Substitutions in a minibinder against a YbaB/EbfC family protein

The target was a YbaB/EbfC family DNA-binding protein from Microbacterium.

Target sequence: MDQTAAEEVREALQRIDEQVAQAAAHADEMQLLAAQISELSAEVSSPRGEVSITVDVSGRLTDLRFDDSAFDLTPRELSALVLDAVAEGYRRTSTASVDLAEATLGPQSPTVAHLRDGVEANAPRINRPDEGTIR

Starting binder sequence: MKEEIIKFYYKEDFTPQIEELILLIEFILENPNSEEAKKLAKEVKRQARKIIKAYVKYVGPDSEEVQELIELIKKL

In silico complex, binder last:
Amino acid sequence: MDQTAAEEVREALQRIDEQVAQAAAHADEMQLLAAQISELSAEVSSPRGEVSITVDVSGRLTDLRFDDSAFDLTPRELSALVLDAVAEGYRRTSTASVDLAEATLGPQSPTVAHLRDGVEANAPRINRPDEGTIR
Amino acid sequence: MKEEIIKFYYKEDFTPQIEELILLIEFILENPNSEEAKKLAKEVKRQARKIIKAYVKYVGPDSEEVQELIELIKKL
Repeated sequence: MDQTAAEEVREALQRIDEQVAQAAAHADEMQLLAAQISELSAEVSSPRGEVSITVDVSGRLTDLRFDDSAFDLTPRELSALVLDAVAEGYRRTSTASVDLAEATLGPQSPTVAHLRDGVEANAPRINRPDEGTIR
Repeated sequence: MKEEIIKFYYKEDFTPQIEELILLIEFILENPNSEEAKKLAKEVKRQARKIIKAYVKYVGPDSEEVQELIELIKKL
């Protein structure tokens, strides 16, 4: 191996080390971001207050409360309100997650773009005129 | 969700570096017997172990590039 080739390898190793160090320097920020996202939740009420739910960032339902007025509805109507509220809760926690990631990593981060795409792909169906829904 | 964010972040940051390390090792292995090549092999192995450790910690061991890198450093 000649001297010129050896110097090119050393320069490449230096660039790689700097890029790895830069990624490691973000480790505290990534842990903080992950912790902030894991604490997100949303409390959502149906439009007339029949149902209130709380959803965490994983889409897990952590609280469900019914007002007396909920029991004037059919089971199908009540189920639809719960599903709509859960879908809205997911939307709110997902939006907050993307906003936190953007604030931490910047708007041009591939990680923010990836997160945004995942939110859109996993969004629950909430209401589509002229399309079937679970009845 | 937080686990997928961390994995994606580190995968995006580390995969190009792993690919470049693979190319550097392949280049050294073409002419491995000079004293300079032996010195560079030590430096490359050190860097490769550092990034493999970080990748496995945050992303996991299931990467074709990481497995290729692991096999290549055995040849140095």

All structures and binding effects described here were predicted by computation, and none was measured in an experiment.

Round 1 changed Leu21 to Ala in the binder's first helix, and computed binding went down. Leucine had rested against the target's Ile16, which alanine's lone methyl group hardly reached. Binder Ile51 also traded its contact with target Val20 for one with Ile16. The result suggested that this hydrophobic spot needed a sizeable side chain to cover it. The starting design remained the incumbent, the best design so far and the basis for the next round.

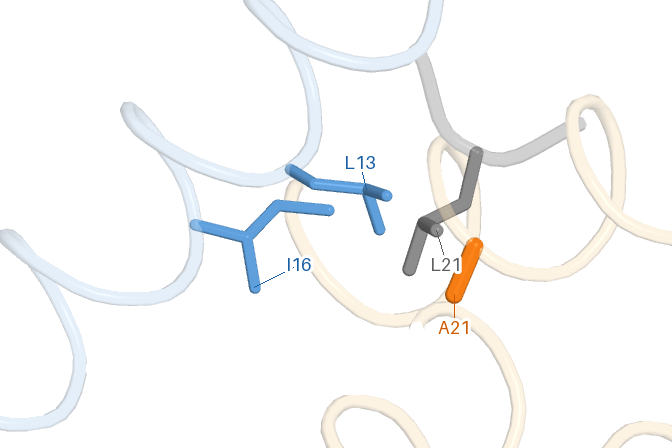
Binder Leu21 to Ala, with the old side chain in gray, the new one in orange and target Leu13 and Ile16 in blue. In every panel, a dashed line is a polar contact in that particular model; a bond that most other predictions lack is treated as absent in the text.

In round 2, Asp13 to Glu in the first helix gave a higher predicted affinity. Both side chains lay against the target's Ala23, so no new contact accounted for the gain. Glutamate carries the same charge on a chain one methylene longer, and that reach may have let the acidic group sit more comfortably. This variant became the incumbent.

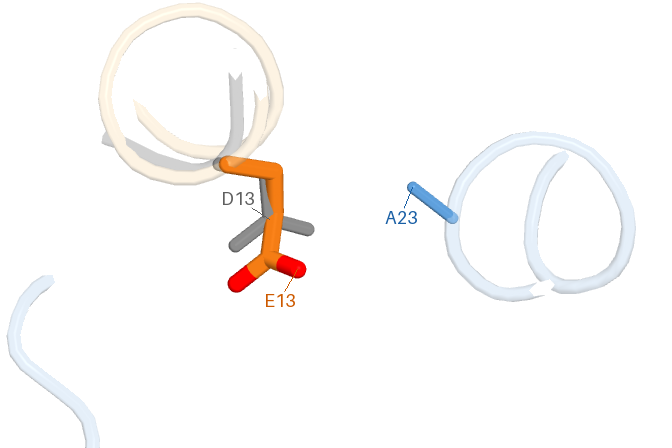
Binder Asp13 to Glu beside target Ala23.

Round 3 tried Gln17 to Asn, a turn further along the helix, and computed binding stayed about the same. Glutamine had touched target Ile16 and Gln19. The shorter amide still met Ile16 and formed a hydrogen bond to Gln19, while binder Asn31 picked up a contact with target Met1. Either amide seemed to serve here, and the incumbent kept Gln17.

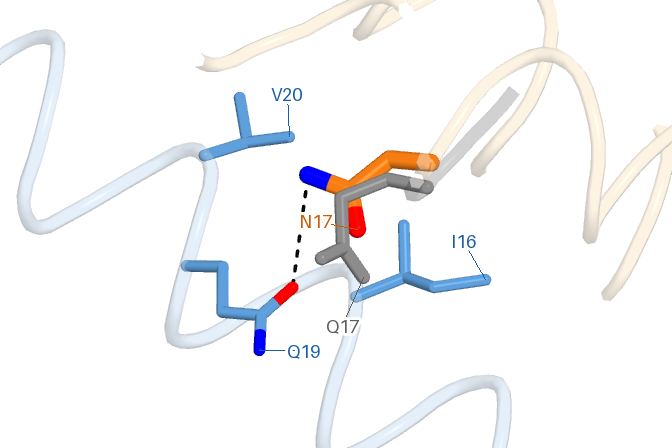
Binder Gln17 to Asn with target Ile16, Gln19 and Val20.

Round 4 combined Phe8 to Tyr in the first helix with Glu36 to Tyr and Tyr58 to Ile in the second. Predicted affinity was lower. The new ring at position 8 met target Thr111 and His114, as the old one had. Binder Tyr36 lay against the target's first three residues and Ala6, but gave up glutamate's salt bridge to target Arg10. Binder Ile58 lost the tyrosine's contact with target Ala27. Either loss could have mattered, though substitutions made together could not be judged separately. None was kept.

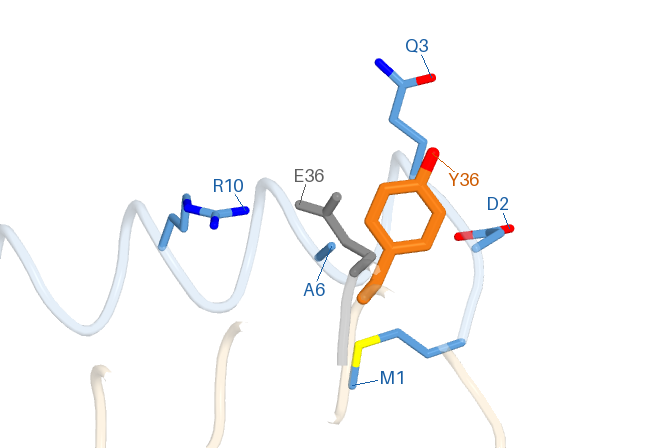
Binder Glu36 to Tyr with target Met1, Asp2, Gln3, Ala6 and Arg10.

Ile28 to Val, near the end of the first helix, left predicted affinity essentially unchanged in round 5. The smaller side chain only grazed target Met1, against which isoleucine had sat. Meanwhile binder Asn31 reached that methionine and binder Glu43 met target Arg10, which may have offset the loss. The incumbent stayed as it was.

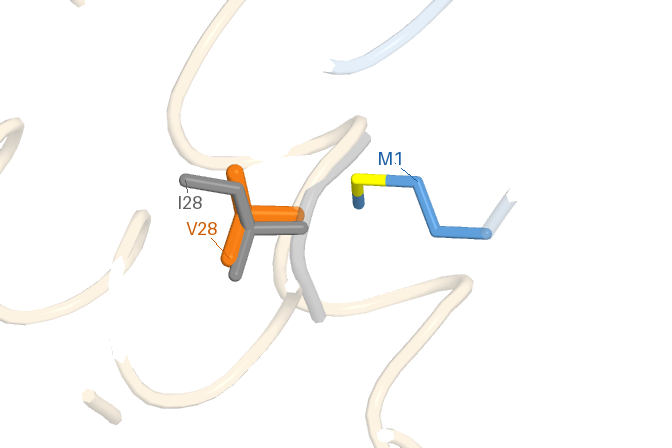
Binder Ile28 to Val beside target Met1.

Round 6 changed Tyr9 to Ile in the first helix, and computed binding fell. Isoleucine preserved the contact with target Met30 and even added target Thr111, so the contacts alone did not explain the drop. A broad aromatic ring may have fitted the methionine better than a short, branched side chain, since sulfur and aromatic rings often associate favorably. The binder kept Tyr9.

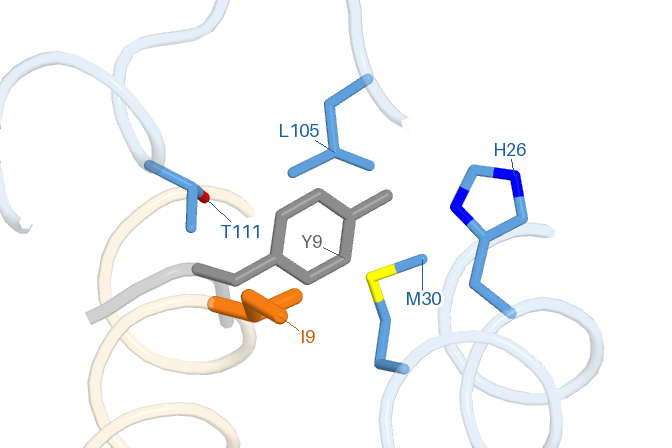
Binder Tyr9 to Ile with target His26, Met30, Leu105 and Thr111.

Round 7 brought together Tyr9 to Lys, Ile28 to Val and, in the second helix, Lys50 to Phe. Predicted affinity was far lower. Binder Lys9 lay along target His26 and Met30, placing a charge where a ring had been. Binder Phe50 met target Val20 at the cost of a salt bridge to target Asp17, and the valine again only brushed target Met1. Elsewhere, binder Ile6 lost touch with target Ala34, and binder Gln47 with target Asp17. Because the valine had been neutral alone, suspicion fell on the other two substitutions. The set was discarded.

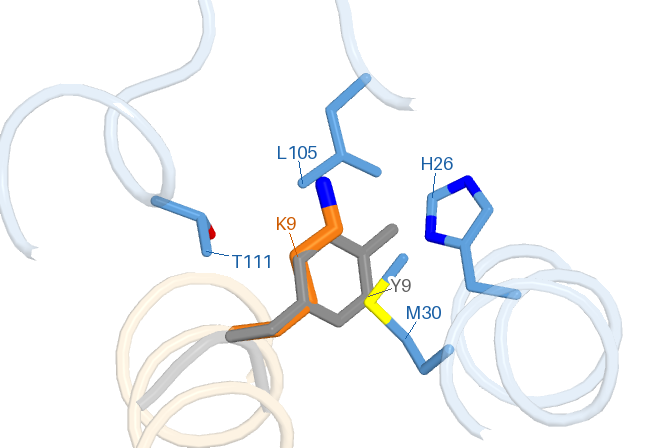
Binder Tyr9 to Lys with target His26, Met30, Leu105 and Thr111.

With Lys50 to Leu and Ile51 to Met in round 8, computed binding held about level. Methionine took over isoleucine's contact with target Val20, while leucine gave up the salt bridge to target Asp17 and found no lasting partner. That bridge therefore looked dispensable, which pointed to the loss of binder Tyr9 as a likelier problem in the previous round. The incumbent was retained.

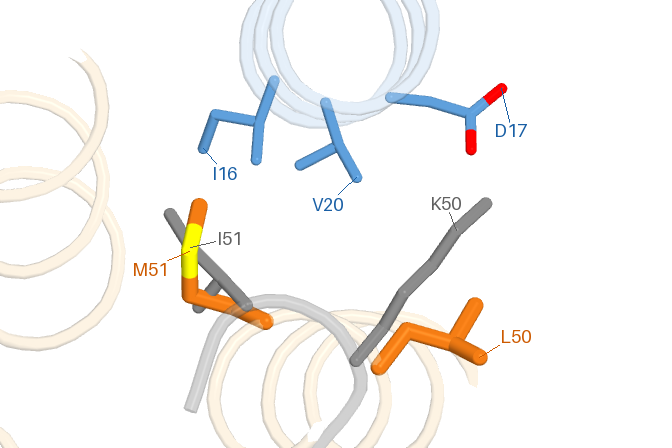
Binder Lys50 to Leu and Ile51 to Met with target Ile16, Asp17 and Val20.

Round 9 paired Tyr10 to Asn with Ile28 to Leu, both in the first helix, and computed binding went up. Tyrosine had touched target Ala23 and hydrogen-bonded to the target backbone at Ala23 and Ala27, whereas asparagine simply rested on Ala27. Leucine maintained the contact with target Met1. Nearby, binder Glu13 settled against target His26 with a hydrogen bond and binder Glu4 reached target His114, although binder Phe14 left target Val20. Removing a bulky ring may have let its neighbors fit more closely, but neither substitution was tested alone. Both entered the incumbent.

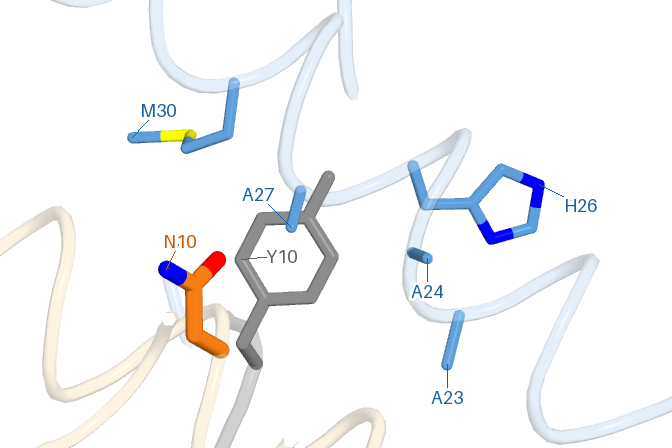
Binder Tyr10 to Asn with target Ala23, Ala24, His26, Ala27 and Met30.

Round 10 introduced Phe14 to Pro in the first helix, with Leu40 to Val and Gln47 to Glu in the second. Computed binding dropped steeply. No reliable bound arrangement emerged, so only the old contacts could be read. The phenylalanine had covered target Ala23 and Ala24, the leucine target Met1, Ala6, Val9 and Arg10, and the glutamine target Leu13, Ile16 and Asp17. Each replacement carried a plausible cost: proline disrupts helices, valine has less reach, and glutamate could repel the aspartate. None was carried forward.

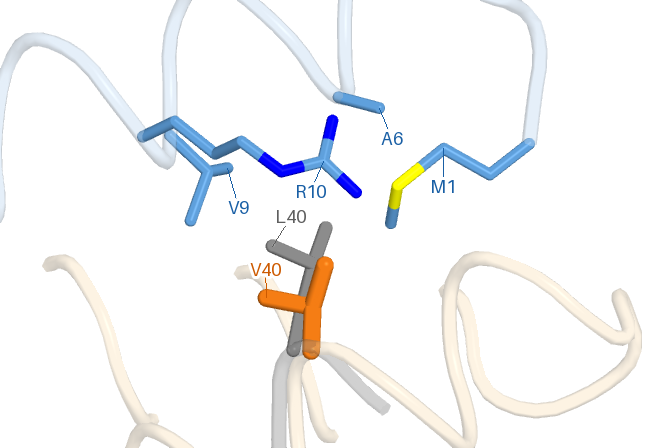
Binder Leu40 to Val, with the variant laid onto the earlier design's pose, beside target Met1, Ala6, Val9 and Arg10.

In round 11, the first helix received Phe8 to Glu, Tyr9 to Val and Gln17 to Ser, and predicted affinity was much lower. The phenylalanine had covered target Pro110, Thr111 and His114, and the tyrosine target His26, Met30, Leu105 and Thr111. Neither replacement held a stable contact, and serine scarcely reached target Gln19. The binder shifted on the target, and its Lys2 and Glu4 lost their partners. The adjacent rings had probably helped anchor the helix, and the incumbent kept them along with Gln17.

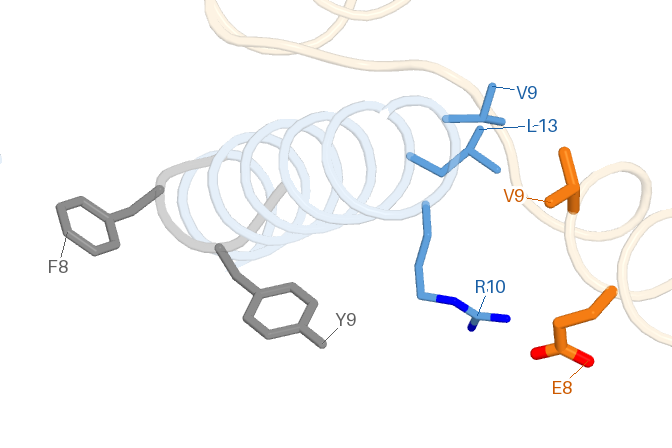
Binder Phe8 to Glu and Tyr9 to Val, with the old binder laid onto the new pose, beside target Val9, Arg10 and Leu13.

Ile6 to Pro, Glu20 to Ser and Tyr58 to Val sent computed binding sharply down in round 12. The variant could not be placed on the target with confidence. In the incumbent, Ile6 had touched target Ala34, and Glu20 had paired with target Arg15 while leaning on target Ile16. Binder Tyr58 had covered target Ala24 and Ala27 and hydrogen-bonded to target Asp28. A proline inside the first helix and the removal of a salt bridge were both credible causes. The incumbent stood.

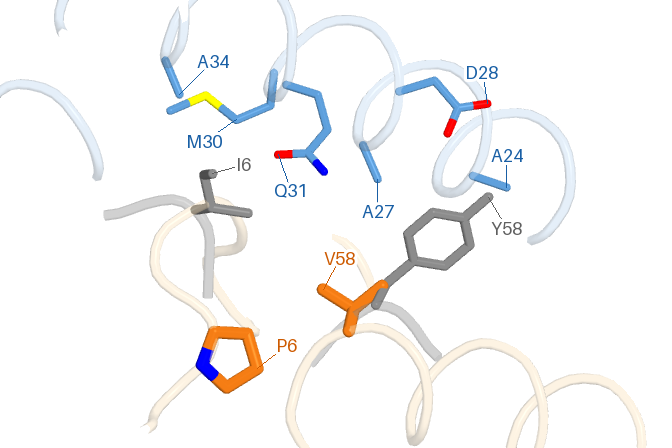
Binder Ile6 to Pro and Tyr58 to Val, with the variant laid onto the earlier design's pose, beside target Ala24, Ala27, Asp28, Met30, Gln31 and Ala34.

Round 13 changed Glu13 to Leu and Glu20 to Val, and predicted affinity came out far lower. Leucine touched target Ala23, His26 and Ala27 but could not hydrogen-bond to the histidine. Valine stayed on target Ile16 but could not pair with target Arg15. Binder Glu4 and Lys2 also lost their contacts, while binder Met1 gained target Met30 and Leu33. Added hydrophobic contact apparently did not make up for the missing polar interactions, and both glutamates were retained.

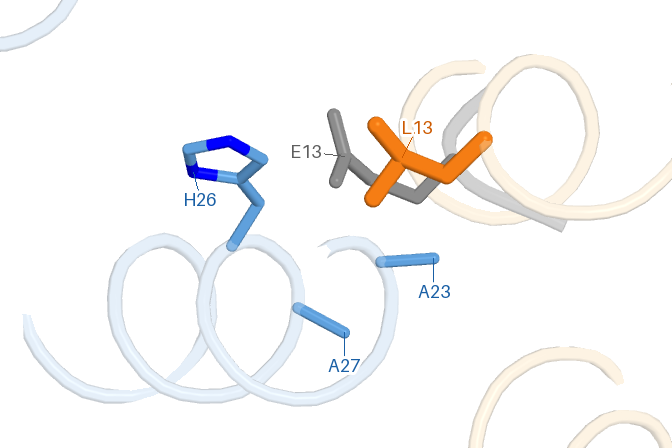
Binder Glu13 to Leu with target Ala23, His26 and Ala27.

Round 14 combined Lys2 to Leu and Gln17 to Ile in the first helix with Ala54 to Lys in the second. Predicted affinity was higher. Position 2 moved from target Ala34 to Ile37 and Ser38. Binder Ile17 kept glutamine's contacts with target Gln19 and Val20, though not Ile16, and binder Lys54 reached target Val20 where alanine had had no steady partner. Other contacts shifted too, with binder Ile6 gaining target Met30 and binder Phe14 losing target Ala24. Better nonpolar cover of the target's Val20 and Ile37, partly from lysine's long carbon chain, was a possible explanation. The credit belonged to the set, and all three joined the incumbent.

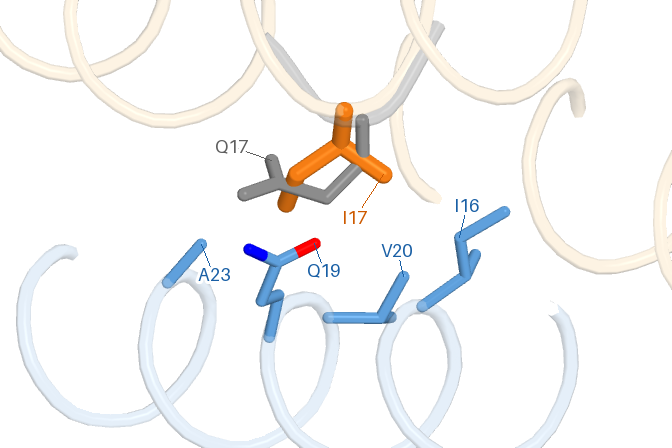
Binder Gln17 to Ile with target Ile16, Gln19, Val20 and Ala23.

After Phe8 to Ala, Glu13 to Ala and Glu36 to Ile in round 15, computed binding went down by a large margin. Binder Ala8 no longer reached the target patch of Pro110, Thr111 and His114, and binder Glu4 also let go of that histidine. Binder Ala13 kept target Ala23 but lost His26. Binder Ile36 only skimmed the surface where glutamate had paired with target Arg10. Losses spread along the interface probably added up, and the variant was set aside.

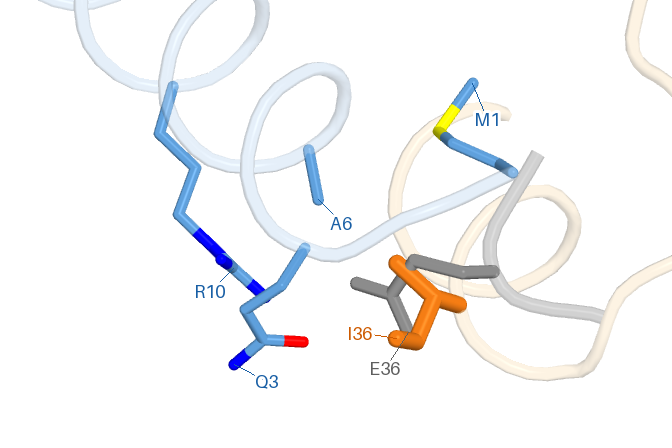
Binder Glu36 to Ile with target Met1, Gln3, Ala6 and Arg10.

Round 16 tested Leu2 to Met, with no appreciable change in predicted affinity. Methionine stayed on target Ile37 and exchanged target Ser38 for Ala34, while binder Glu36 added a contact with target Ala6. The two similarly sized hydrophobic side chains appeared interchangeable, and the incumbent kept Leu2.

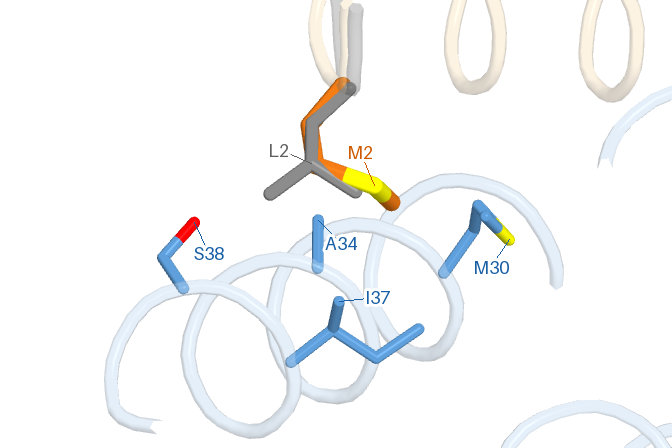
Binder Leu2 to Met with target Met30, Ala34, Ile37 and Ser38.

Round 17 made the substitutions Glu13 to Tyr, Leu21 to Met and Tyr58 to Lys, and computed binding remained much as before. Binder Tyr13 lay against target Ala23 and His26 without glutamate's hydrogen bond, but binder Tyr9 now bonded to that histidine, perhaps compensating. Methionine covered target Ile16 as leucine had. Lysine kept target Ala27 while losing Ala24 and the hydrogen bond to Asp28, suggesting that binder Tyr58 was replaceable in this setting. The incumbent was unchanged.

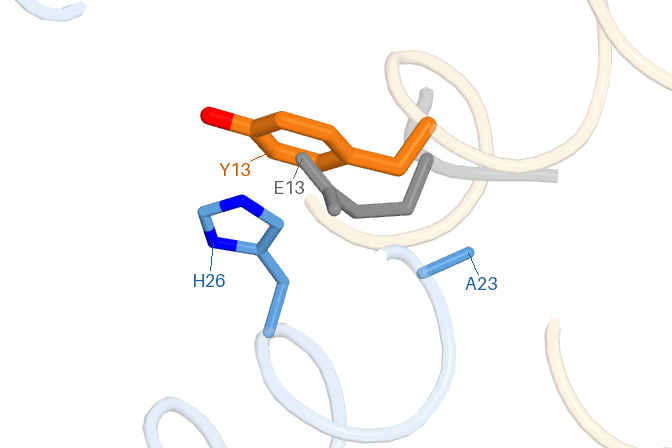
Binder Glu13 to Tyr with target Ala23 and His26.

The best design overall was the one from round 14, carrying Lys2 to Leu, Tyr10 to Asn, Asp13 to Glu, Gln17 to Ile, Ile28 to Leu and Ala54 to Lys. Its predicted affinity was far higher than that of the starting binder, and its interface was modelled with confidence.

Final binder sequence: MLEEIIKFYNKEEFTPIIEELILLIEFLLENPNSEEAKKLAKEVKRQARKIIKKYVKYVGPDSEEVQELIELIKKL

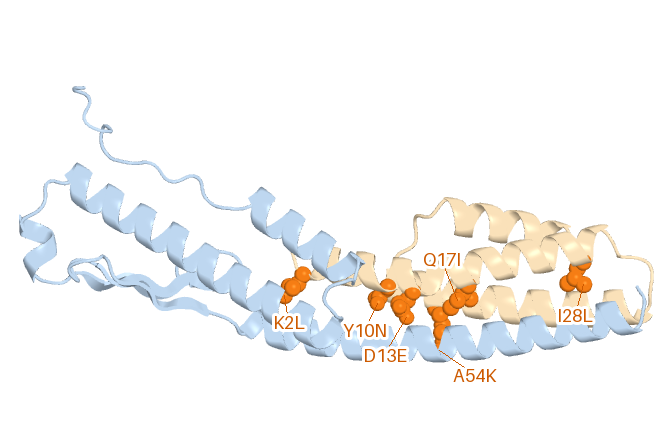
The whole final complex, with the target in pale blue, the binder in pale orange and side chains that differ from the start as orange spheres.

The predictions favored a binder that laid nonpolar side chains along the target's helical surface. Aromatic rings were preferred at binder position 8, against target Pro110, Thr111 and His114, and at position 9, against target Met30, with the more direct evidence for position 9. Binder position 21 called for the bulk of leucine or methionine over target Ile16. The favored combinations also placed leucine or methionine at position 2 against target Ile37, the binder's Ile17 and Lys54 around target Val20, its small Asn10 by target Ala27 and its Leu28 by target Val9.

Among polar contacts, the predictions preferred glutamate to aspartate at binder position 13, near target His26, although tyrosine was tolerated there in one combination. They also favored keeping binder Glu20 and Glu36 opposite target Arg15 and Arg10, with the caution that these were only ever replaced alongside other residues. Binder positions 50, 51 and 58 allowed some variation. The changes to avoid, on these predictions, were proline within the first helix, loss of the rings at positions 8 and 9, a very small side chain at position 21, and uncharged replacements for the glutamates facing the target's arginines.